# Side-chain recognition at a helical face of a GIY-YIG nuclease

The target was a GIY-YIG nuclease family protein from Myxococcota, possibly a single domain of it.

Target sequence: MQDARLAIPADNVMPQFTRWYRWADRREIPDGVSTDRVLAYGGVYLLAHFPRDLPAGPADHRAPAVFYVGEGSRLGRRWDQFARSGFRGLPGHSGGHTYRAWTAGAPGLRETLCVAALPIWFADEGDTDAPLSRARRFRLYLEQRILWDLVANPRGRGATLLNRK

Starting binder, a 78-residue minibinder: MTKEELDKKLDKLTDDFASYASRKRNEMQDLIEENPDNPDELSEAIQEAYEEMDKFFEDYLKKFNKAWKAYVKAFDKQ

Co-folded model of the target and the binder:
């Protein structure tokens, strides 16, 4: 098996994804460098269902369980939009609507939702909210690179990926 | 304005990248879904696409880094 690691710039706030957290705990995910939490940053995130035990260590972006890859300029806001659409059917997040439809036949599955995050913040820029920033453009690159790795990885056969739609 | 023109060029570079990457990924996903029982043939197509896309992602990062350096230079000259 070939280990295709993501090329994360050394000046990024974090070198790799957090471990997996349960969705209910998403507001408590630490950034690893301050007392702030990842929800305050822009970044990329992964969604999966884990009914019992969470995998140990940093999240593997190629894991077959990953069914969605997202990005946003403020992770907390993006996650709130996902929850509104994915759990309540309200406007705000197309991936959330897809998730709601996908899990409609097994609503209990939603209780096993987990998230892992990779904040993207560069000190030379400072502001991760800027629409044309280095950070935004790098998040979009990472999103597409991770999605490609999930589709092209033979271990991903049979895995669901909602982003395709 | 020079900054404004660079912002538009960076936007276009980003949008073109995302559109192409998404299209190629969807094509690969379709190929996989259409050939569930043909692993040898699929393995060659996957390997070719992997090499092609690996180069595409590398080339994009080079273009992005070059465009970003130009953007920073224009900002510093204000």
């Amino acid at each position: 098996m070939q280990d295709a690691r993501l090329a994360i710039p050394a000046d990024n706030v974090m070198p790799q994804f957090t471990r997996w957290y349960r969705w209910a705990d998403r507001r408590e995910i630490p950034d690893g460098v301050s007392t702030d939490r990842v929800l305050a940053y822009g970044g990329v995130y992964l969604l999966a269902h884990f009914p019992r035990d969470l995998p140990a260590g940093p999240a593997d972006h190629r894991a077959p369980a990953v069914f969605y890859v997202g990005e946003g300029s403020r992770l907390g806001r993006r996650w709130d939009q996902f929850a509104r659409s994915g759990f309540r059917g309200l406007p705000g997040h197309s991936g959330g609507h897809t998730y709601r439809a996908w899990t409609a036949g097994a609503p209990g599955l939603r209780e096993t939702l987990c998230v892992a995050a990779l904040p993207i913040w560069f000190a030379d820029e400072g502001d991760t909210d800027a629409p044309l920033s280095r950070a935004r453009r790098f998040r979009l690159y990472l999103e597409q690179r991770i999605l490609w790795d999930l589709v092209a990885n033979p271990r991903g056969r049979g895995a669901t990926l909602l982003n395709r739609k | 304005m020079t900054k404004e023109e660079l912002d538009k060029k960076l936007d276009k570079l980003t949008d073109d990248f995302a559109s192409y990457a998404s299209r190629k990924r969807n094509e690969m996903q379709d190929l996989i879904e259409e050939n569930p029982d043909n692993p040898d043939e699929l393995s060659e197509a996957i390997q070719e696409a992997y090499e092609e896309m690996d180069k595409f992602f590398e080339d994009y990062l080079k273009k992005f880094n070059k465009a970003w350096k130009a953007y920073v230079k224009a900002f510093d000259k204000q």

The target's site was a helical face bearing aromatic Phe138, Tyr141 and Trp148, polar Gln144, aliphatic Leu147 and Val151, and basic Arg134, Arg137 and Arg145. Loops added Leu132, Arg157, Arg164 and Lys165. The binder lay against this surface with two helices.

All structures and binding outcomes here were computed, not measured. Each variant carried substitutions in the binder and was compared with the parent, the best design up to that point. Residues numbered above 78 belong to the target.

## 1. Ala21Gln, Arg25His and Asp54Tyr

In the binder's first helix, Ala21 lay against target Gln144, while Arg25 hydrogen-bonded to Gln144 and rested on Leu147, Trp148 and Val151. Asp54, in the second helix, formed a salt bridge with Arg145. Carrying these substitutions, the binder was predicted to bind far worse than the parent. No reliable placement emerged. Histidine lacks arginine's reach and tyrosine lacks aspartate's charge, so either may have contributed.

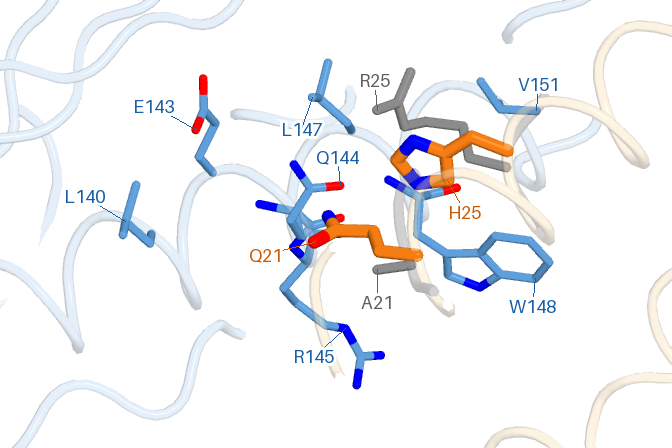
Arg25His and Ala21Gln, laid onto the parent's pose near Gln144 and Trp148, with old side chains gray, new ones orange and target residues blue. The close-ups each come from a single predicted structure, whose polar contacts are dashed; the discussion ignores those that don't recur across predictions.

## 2. Ala49Glu, Met53Leu and Asp54Pro

Second-helix Ala49 and Met53 both contacted target Trp148, and Asp54 paired with Arg145. The variant was modelled as a much weaker binder, with no dependable docking arrangement. Proline probably disturbed the helix as well as removing the salt bridge, and glutamate brought charge to a nonpolar contact.

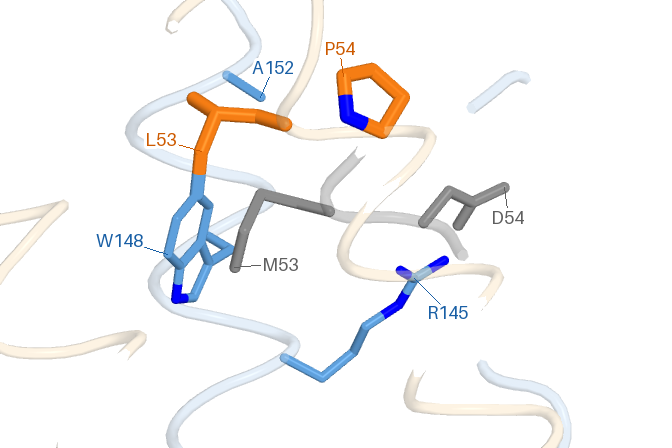
Met53Leu and Asp54Pro near target Arg145 and Trp148.

## 3. Asp11Arg and Arg25Leu

Asp11 formed a salt bridge with target Arg137, and Arg25 bridged Gln144 and the nonpolar patch around Trp148. In this variant, the binder's computed hold was far weaker, and its position was uncertain. Arg11 may have repelled Arg137, while leucine could not reproduce arginine's hydrogen bonding.

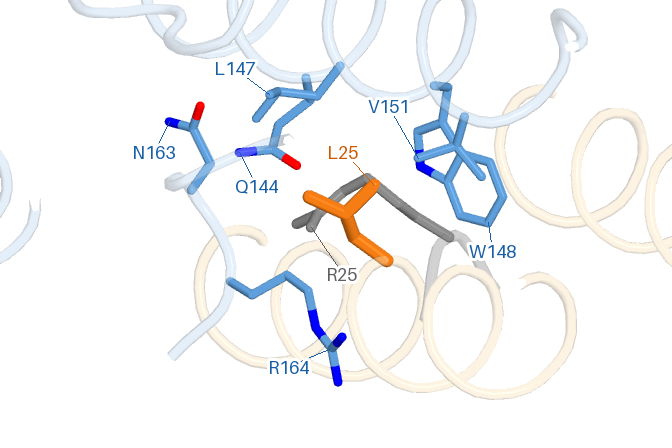
Arg25Leu near target Gln144, Leu147, Trp148 and Val151.

## 4. Ala21Glu, Met28Ile and Gln29His

Along the first helix, Ala21 met target Gln144, Met28 met Trp148 and Val151, and Gln29 met Arg164. These substitutions were expected to lower affinity sharply, and no convincing complex formed. Like the earlier glutamine, glutamate may have been too large for position 21, although neither was tested alone.

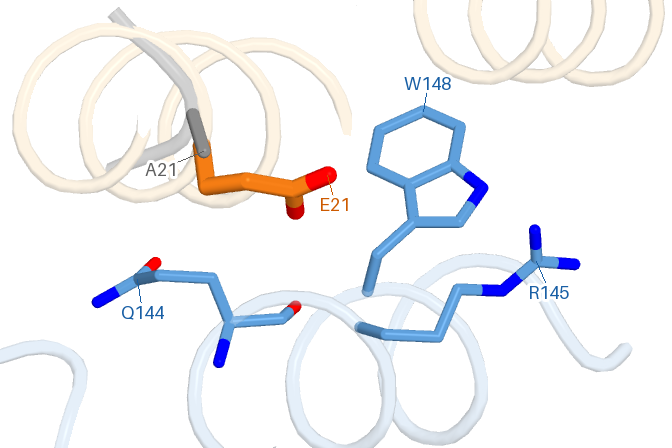
Ala21Glu, laid onto the parent's pose near target Gln144, Arg145 and Trp148.

## 5. Leu10Tyr, Phe17Val and Phe57Ser

Leu10 touched target Arg137. Phe17 and Phe57, one from each helix, converged on Tyr141 and Gln144, with Phe57 also reaching Arg145 and Trp148. With these substitutions, the binder was predicted to bind much worse and found no settled position. Removing both rings probably hollowed out the centre of the interface.

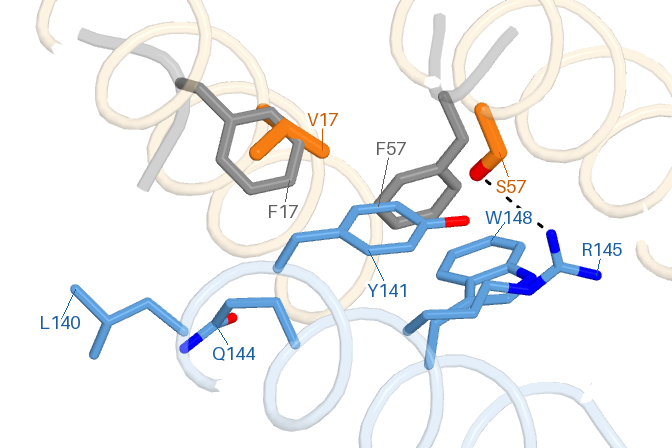
Phe57Ser and Phe17Val near target Tyr141, Gln144 and Trp148.

## 6. Asp11Glu, Thr14Ser and Asn26His

In the first helix, Asp11 paired with target Arg137, Thr14 touched Arg137 and Leu140, and Asn26 only brushed Arg164. The variant was modelled as a stronger binder and became the parent.

His26 hydrogen-bonded to the Arg164 backbone and leaned on Lys165, while binder Gln29 gained contact with Val151. Glu11 gave up the salt bridge, Ser14 retained only Arg137, and Arg25 lost its bond to Gln144. The new attachment to the target's tail may have outweighed these losses.

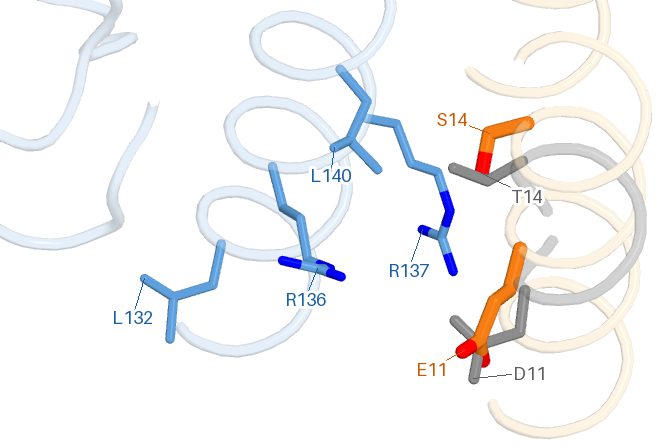
Thr14Ser and Asp11Glu near target Arg136, Arg137 and Leu140.

## 7. Leu10Ile and Lys24Asn

First-helix Leu10 rested on target Arg137, and Lys24 grazed Trp148. In this variant, the predicted hold was far weaker. Both contacts persisted, but the binder moved, and its Tyr50 met Asp149. Isoleucine and asparagine favor helices less than the residues they replaced, which may have mattered; the contacts alone did not explain the loss.

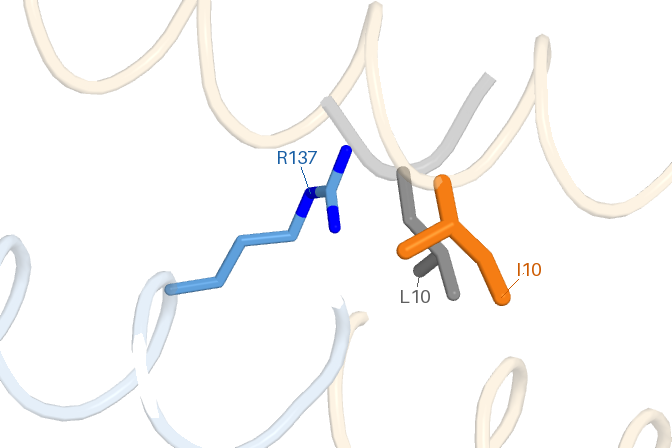
Leu10Ile beside target Arg137.

## 8. Leu10Met, Leu61Met and Tyr71Ala

Leu10 contacted target Arg137, while in the second helix Leu61 lay against Phe138 and Tyr141, and Tyr71 against Ala130. These substitutions were expected to leave affinity about intact, and the parent was retained.

Met61 kept both aromatic partners, Met10 turned to Leu132, and Ala71 only skimmed Leu132. Binder Glu11 gained a salt bridge with Arg136, while His26 lost Lys165. Flexible, nonpolar methionine apparently stood in adequately for leucine.

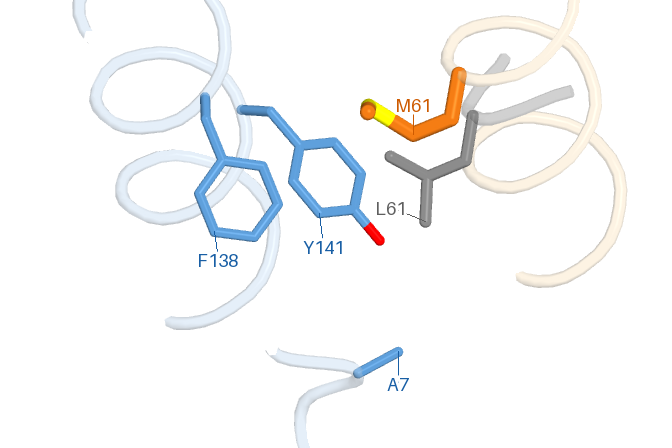
Leu61Met near target Ala7, Phe138 and Tyr141.

## 9. Phe17Ile, Ile32Val and Tyr71Leu

Phe17 lay against target Tyr141 and Gln144, Ile32 against Val151, and Tyr71 against Ala130. Carrying these substitutions, the binder was predicted to bind far worse. Ile17 kept the same partners, Val32 met Arg157 instead, and Leu71 made no lasting contact. Since alanine at position 71 had been tolerated, the smaller, branched side chain at 17 was a likelier cause.

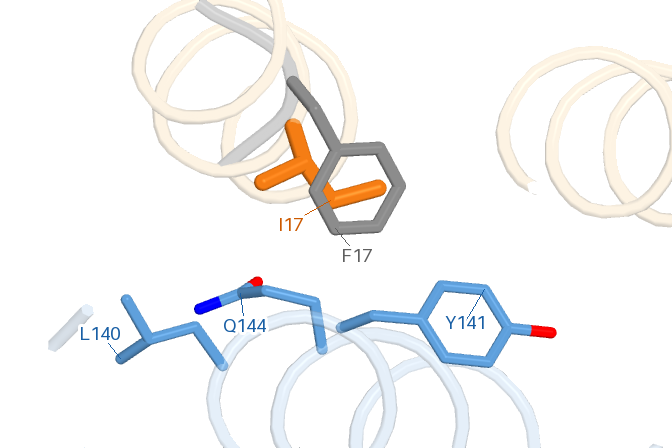
Phe17Ile near target Leu140, Tyr141 and Gln144.

## 10. Arg25Glu and Tyr71Trp

Arg25 lay across target Leu147, Trp148 and Val151 and hydrogen-bonded to the Lys165 backbone, while Tyr71 touched Ala130. The variant was computed to be a much weaker binder, without a trustworthy pose. Glutamate is shorter than arginine and cannot donate that hydrogen bond, which plausibly loosened the attachment.

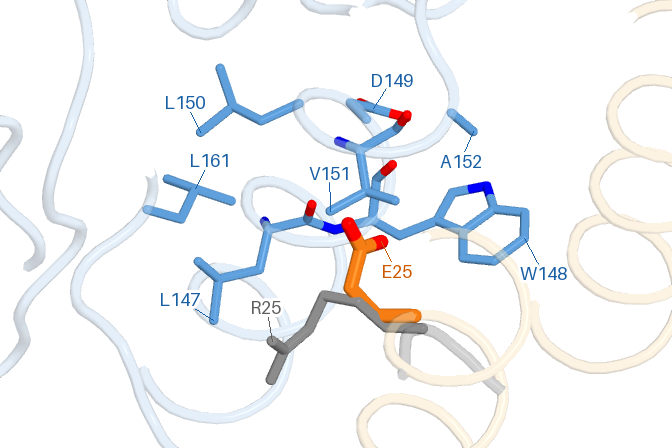
Arg25Glu, laid onto the parent's pose near target Leu147, Trp148 and Val151.

## 11. Lys3Val and Pro36Ser

Lys3, near the start of the first helix, formed salt bridges with target Asp127 and Asp129. Pro36, in the binder's loop, had no persistent partner. In this variant, the predicted hold was stronger, and both substitutions were carried forward. Neither new residue engaged the target, so contacts did not account for the gain. The peripheral salt bridges were apparently dispensable.

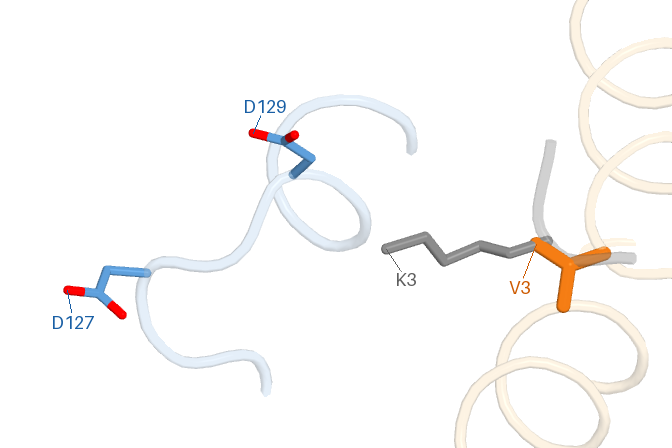
Lys3Val near target Asp127 and Asp129.

## 12. Arg25Tyr, Gln29Met and Phe57Tyr

Arg25 again bonded to target Gln144 alongside its other contacts, Gln29 touched Val151, and Phe57 sat among Tyr141, Gln144, Arg145 and Trp148. These substitutions were expected to lower affinity greatly, and the binder could not be placed reliably. Tyrosine probably could not replace arginine's hydrogen bonds, and the added hydroxyl at 57 may have crowded a snug site.

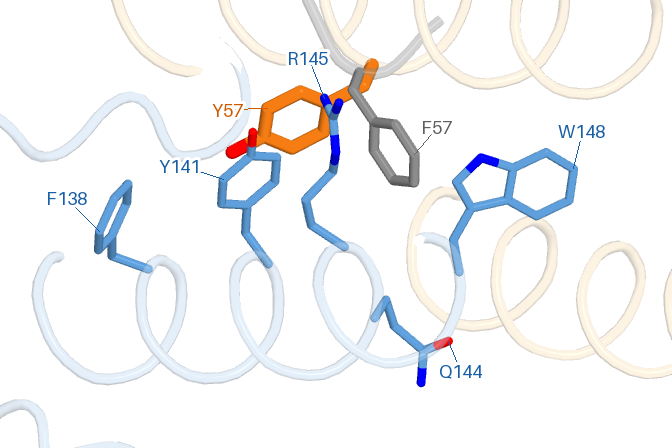
Phe57Tyr, laid onto the parent's pose near target Tyr141, Gln144, Arg145 and Trp148.

## 13. Ala49Met and Phe57Leu

Ala49 and Phe57 both touched target Trp148 from the second helix, with Phe57 extending to Tyr141, Gln144 and Arg145. With these substitutions, the binder was predicted to bind much worse, and its orientation was unresolved. Methionine may have overfilled the space at 49, while leucine lacked the broad, flat face of phenylalanine.

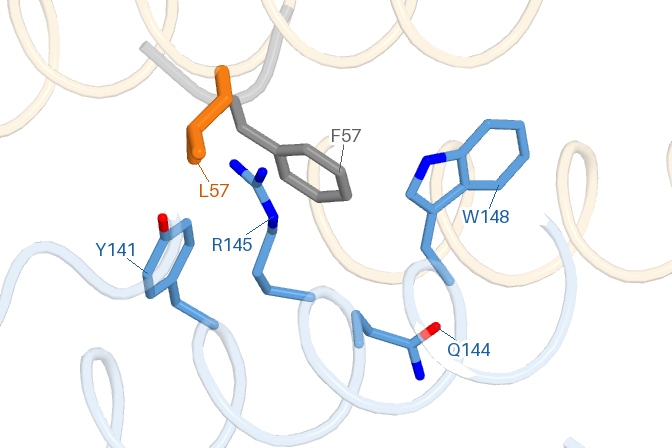
Phe57Leu, laid onto the parent's pose near target Tyr141, Gln144, Arg145 and Trp148.

## 14. Phe17Ile, Leu31Glu and Ile32Ala

In the first helix, Phe17 contacted target Tyr141 and Gln144, Leu31 had no regular partner, and Ile32 now touched Arg157. The variant was modelled as a far weaker binder. Ile17 kept its neighbors, but Glu31 and Ala32 made no sustained contact, and binder Ser14 lost Arg137. The loss of the ring was again suspect, although both Phe17Ile variants also shortened residue 32.

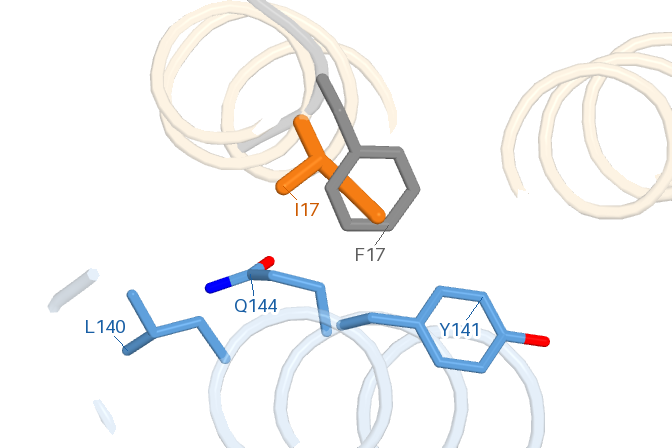
Phe17Ile beside target Leu140, Tyr141 and Gln144.

## 15. Asp7Glu and Tyr50Thr

First-helix Asp7 had no stable contact in this parent, and second-helix Tyr50 merely grazed target Trp148, Asp149, Ala152 and Asn153. In this variant, the computed hold was stronger, and it became the parent.

Thr50 hydrogen-bonded to Trp148, and the longer Glu7 reached Leu132. Binder Leu10 also gained Leu132, and Ile46 gained Ala152. Exchanging a loosely seated ring for a small hydroxyl side chain may have let the helix settle closer, though Glu7 could share the credit.

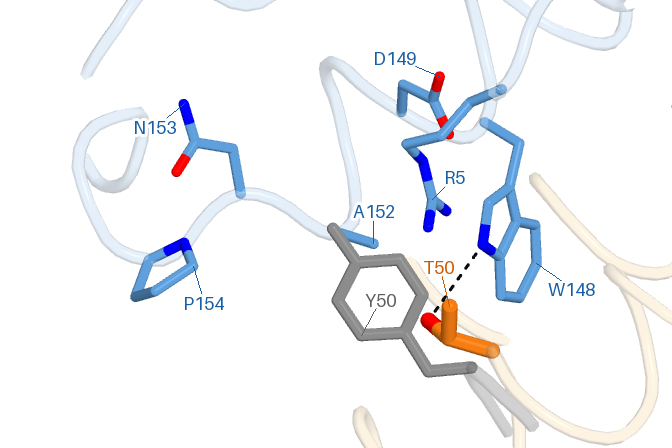
Tyr50Thr near target Trp148, Asp149, Ala152 and Asn153.

## 16. Leu42Phe and Phe57Tyr

In the second helix, Leu42 touched target Arg157, and Phe57 occupied its site between Tyr141 and Trp148. These substitutions were expected to lower affinity steeply. Phe42 failed to engage the target, Tyr57 kept Tyr141 and Arg145 but lost Gln144 and Trp148, and binder Trp68 lost Ser133. The hydroxyl may have pushed the ring out of its seat.

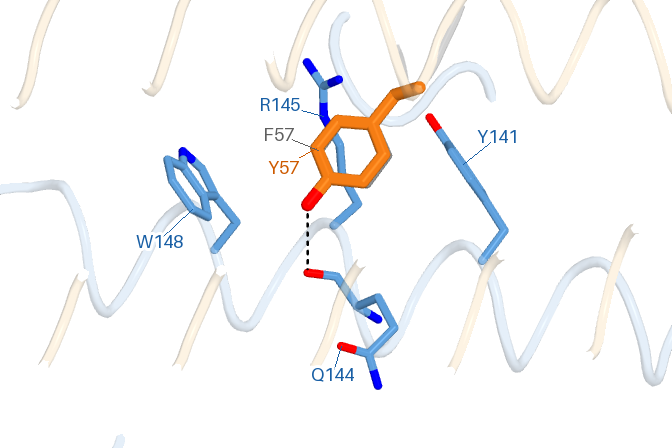
Phe57Tyr near target Tyr141, Gln144, Arg145 and Trp148.

## 17. Met53Leu and Leu61Thr

Met53 rested on target Trp148, and Leu61 on Phe138 and Tyr141. Carrying these substitutions, the binder was predicted to bind far worse.

Leu53 kept Trp148, but Thr61 left the aromatic pair and hydrogen-bonded to Arg137. The binder slid, gaining a salt bridge from its Asp15 to Arg136 while losing the contacts of Glu7 and Leu10 with Leu132 and the bond from Ser14 to Arg137. Unlike methionine, threonine was probably too small and polar for position 61.

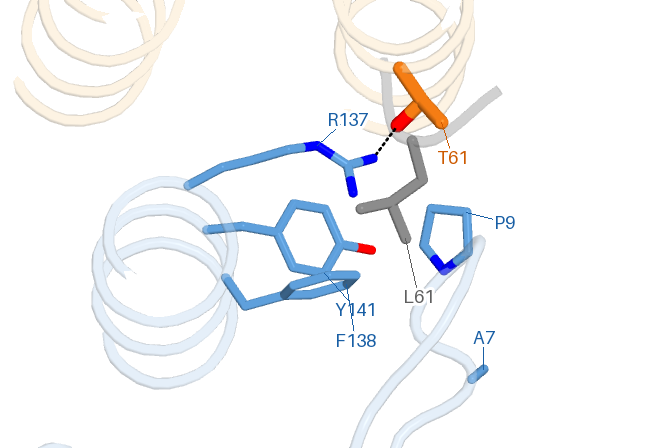
Leu61Thr near target Arg137, Phe138 and Tyr141.

## The resulting design

Variant 15 was the best overall, combining Lys3Val, Asp7Glu, Asp11Glu, Thr14Ser, Asn26His, Pro36Ser and Tyr50Thr. It was predicted to bind far better than the starting design, through a confidently modelled interface.

Final sequence: MTVEELEKKLEKLSDDFASYASRKRHEMQDLIEENSDNPDELSEAIQEATEEMDKFFEDYLKKFNKAWKAYVKAFDKQ

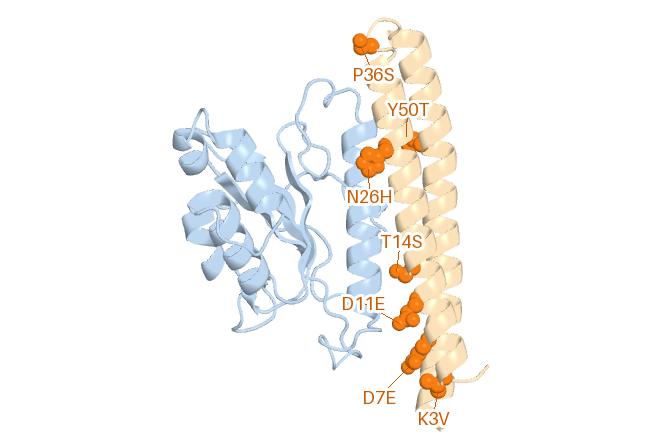
The final complex, with the target pale blue, the binder pale orange and side chains that differ from the start as orange spheres.

## What the target asked of a binder

The predictions favored a nonpolar centre, with binder Phe17 and Phe57 against target Tyr141 and Gln144, Met28 and Met53 around Trp148, small alanines at 21 and 49, and leucine or methionine at 61. Arg25 supplied both a long aliphatic stem and hydrogen bonds, and Asp54 paired with target Arg5 and Arg145. Because substitutions always came in groups, these preferences remained inferences.

The predicted gains came around that centre, in designs with His26 bonding to the Arg164 backbone, Thr50 to Trp148 and Ser14 to Arg137, and with Glu7 and Leu10 against Leu132. The salt bridges of Lys3 and Asp11 appeared expendable.

The predictions argued against replacing Arg25, shrinking either central phenylalanine, adding a hydroxyl at 57, enlarging Ala21 or Ala49, removing the charge at 54, or placing a small polar residue at 61.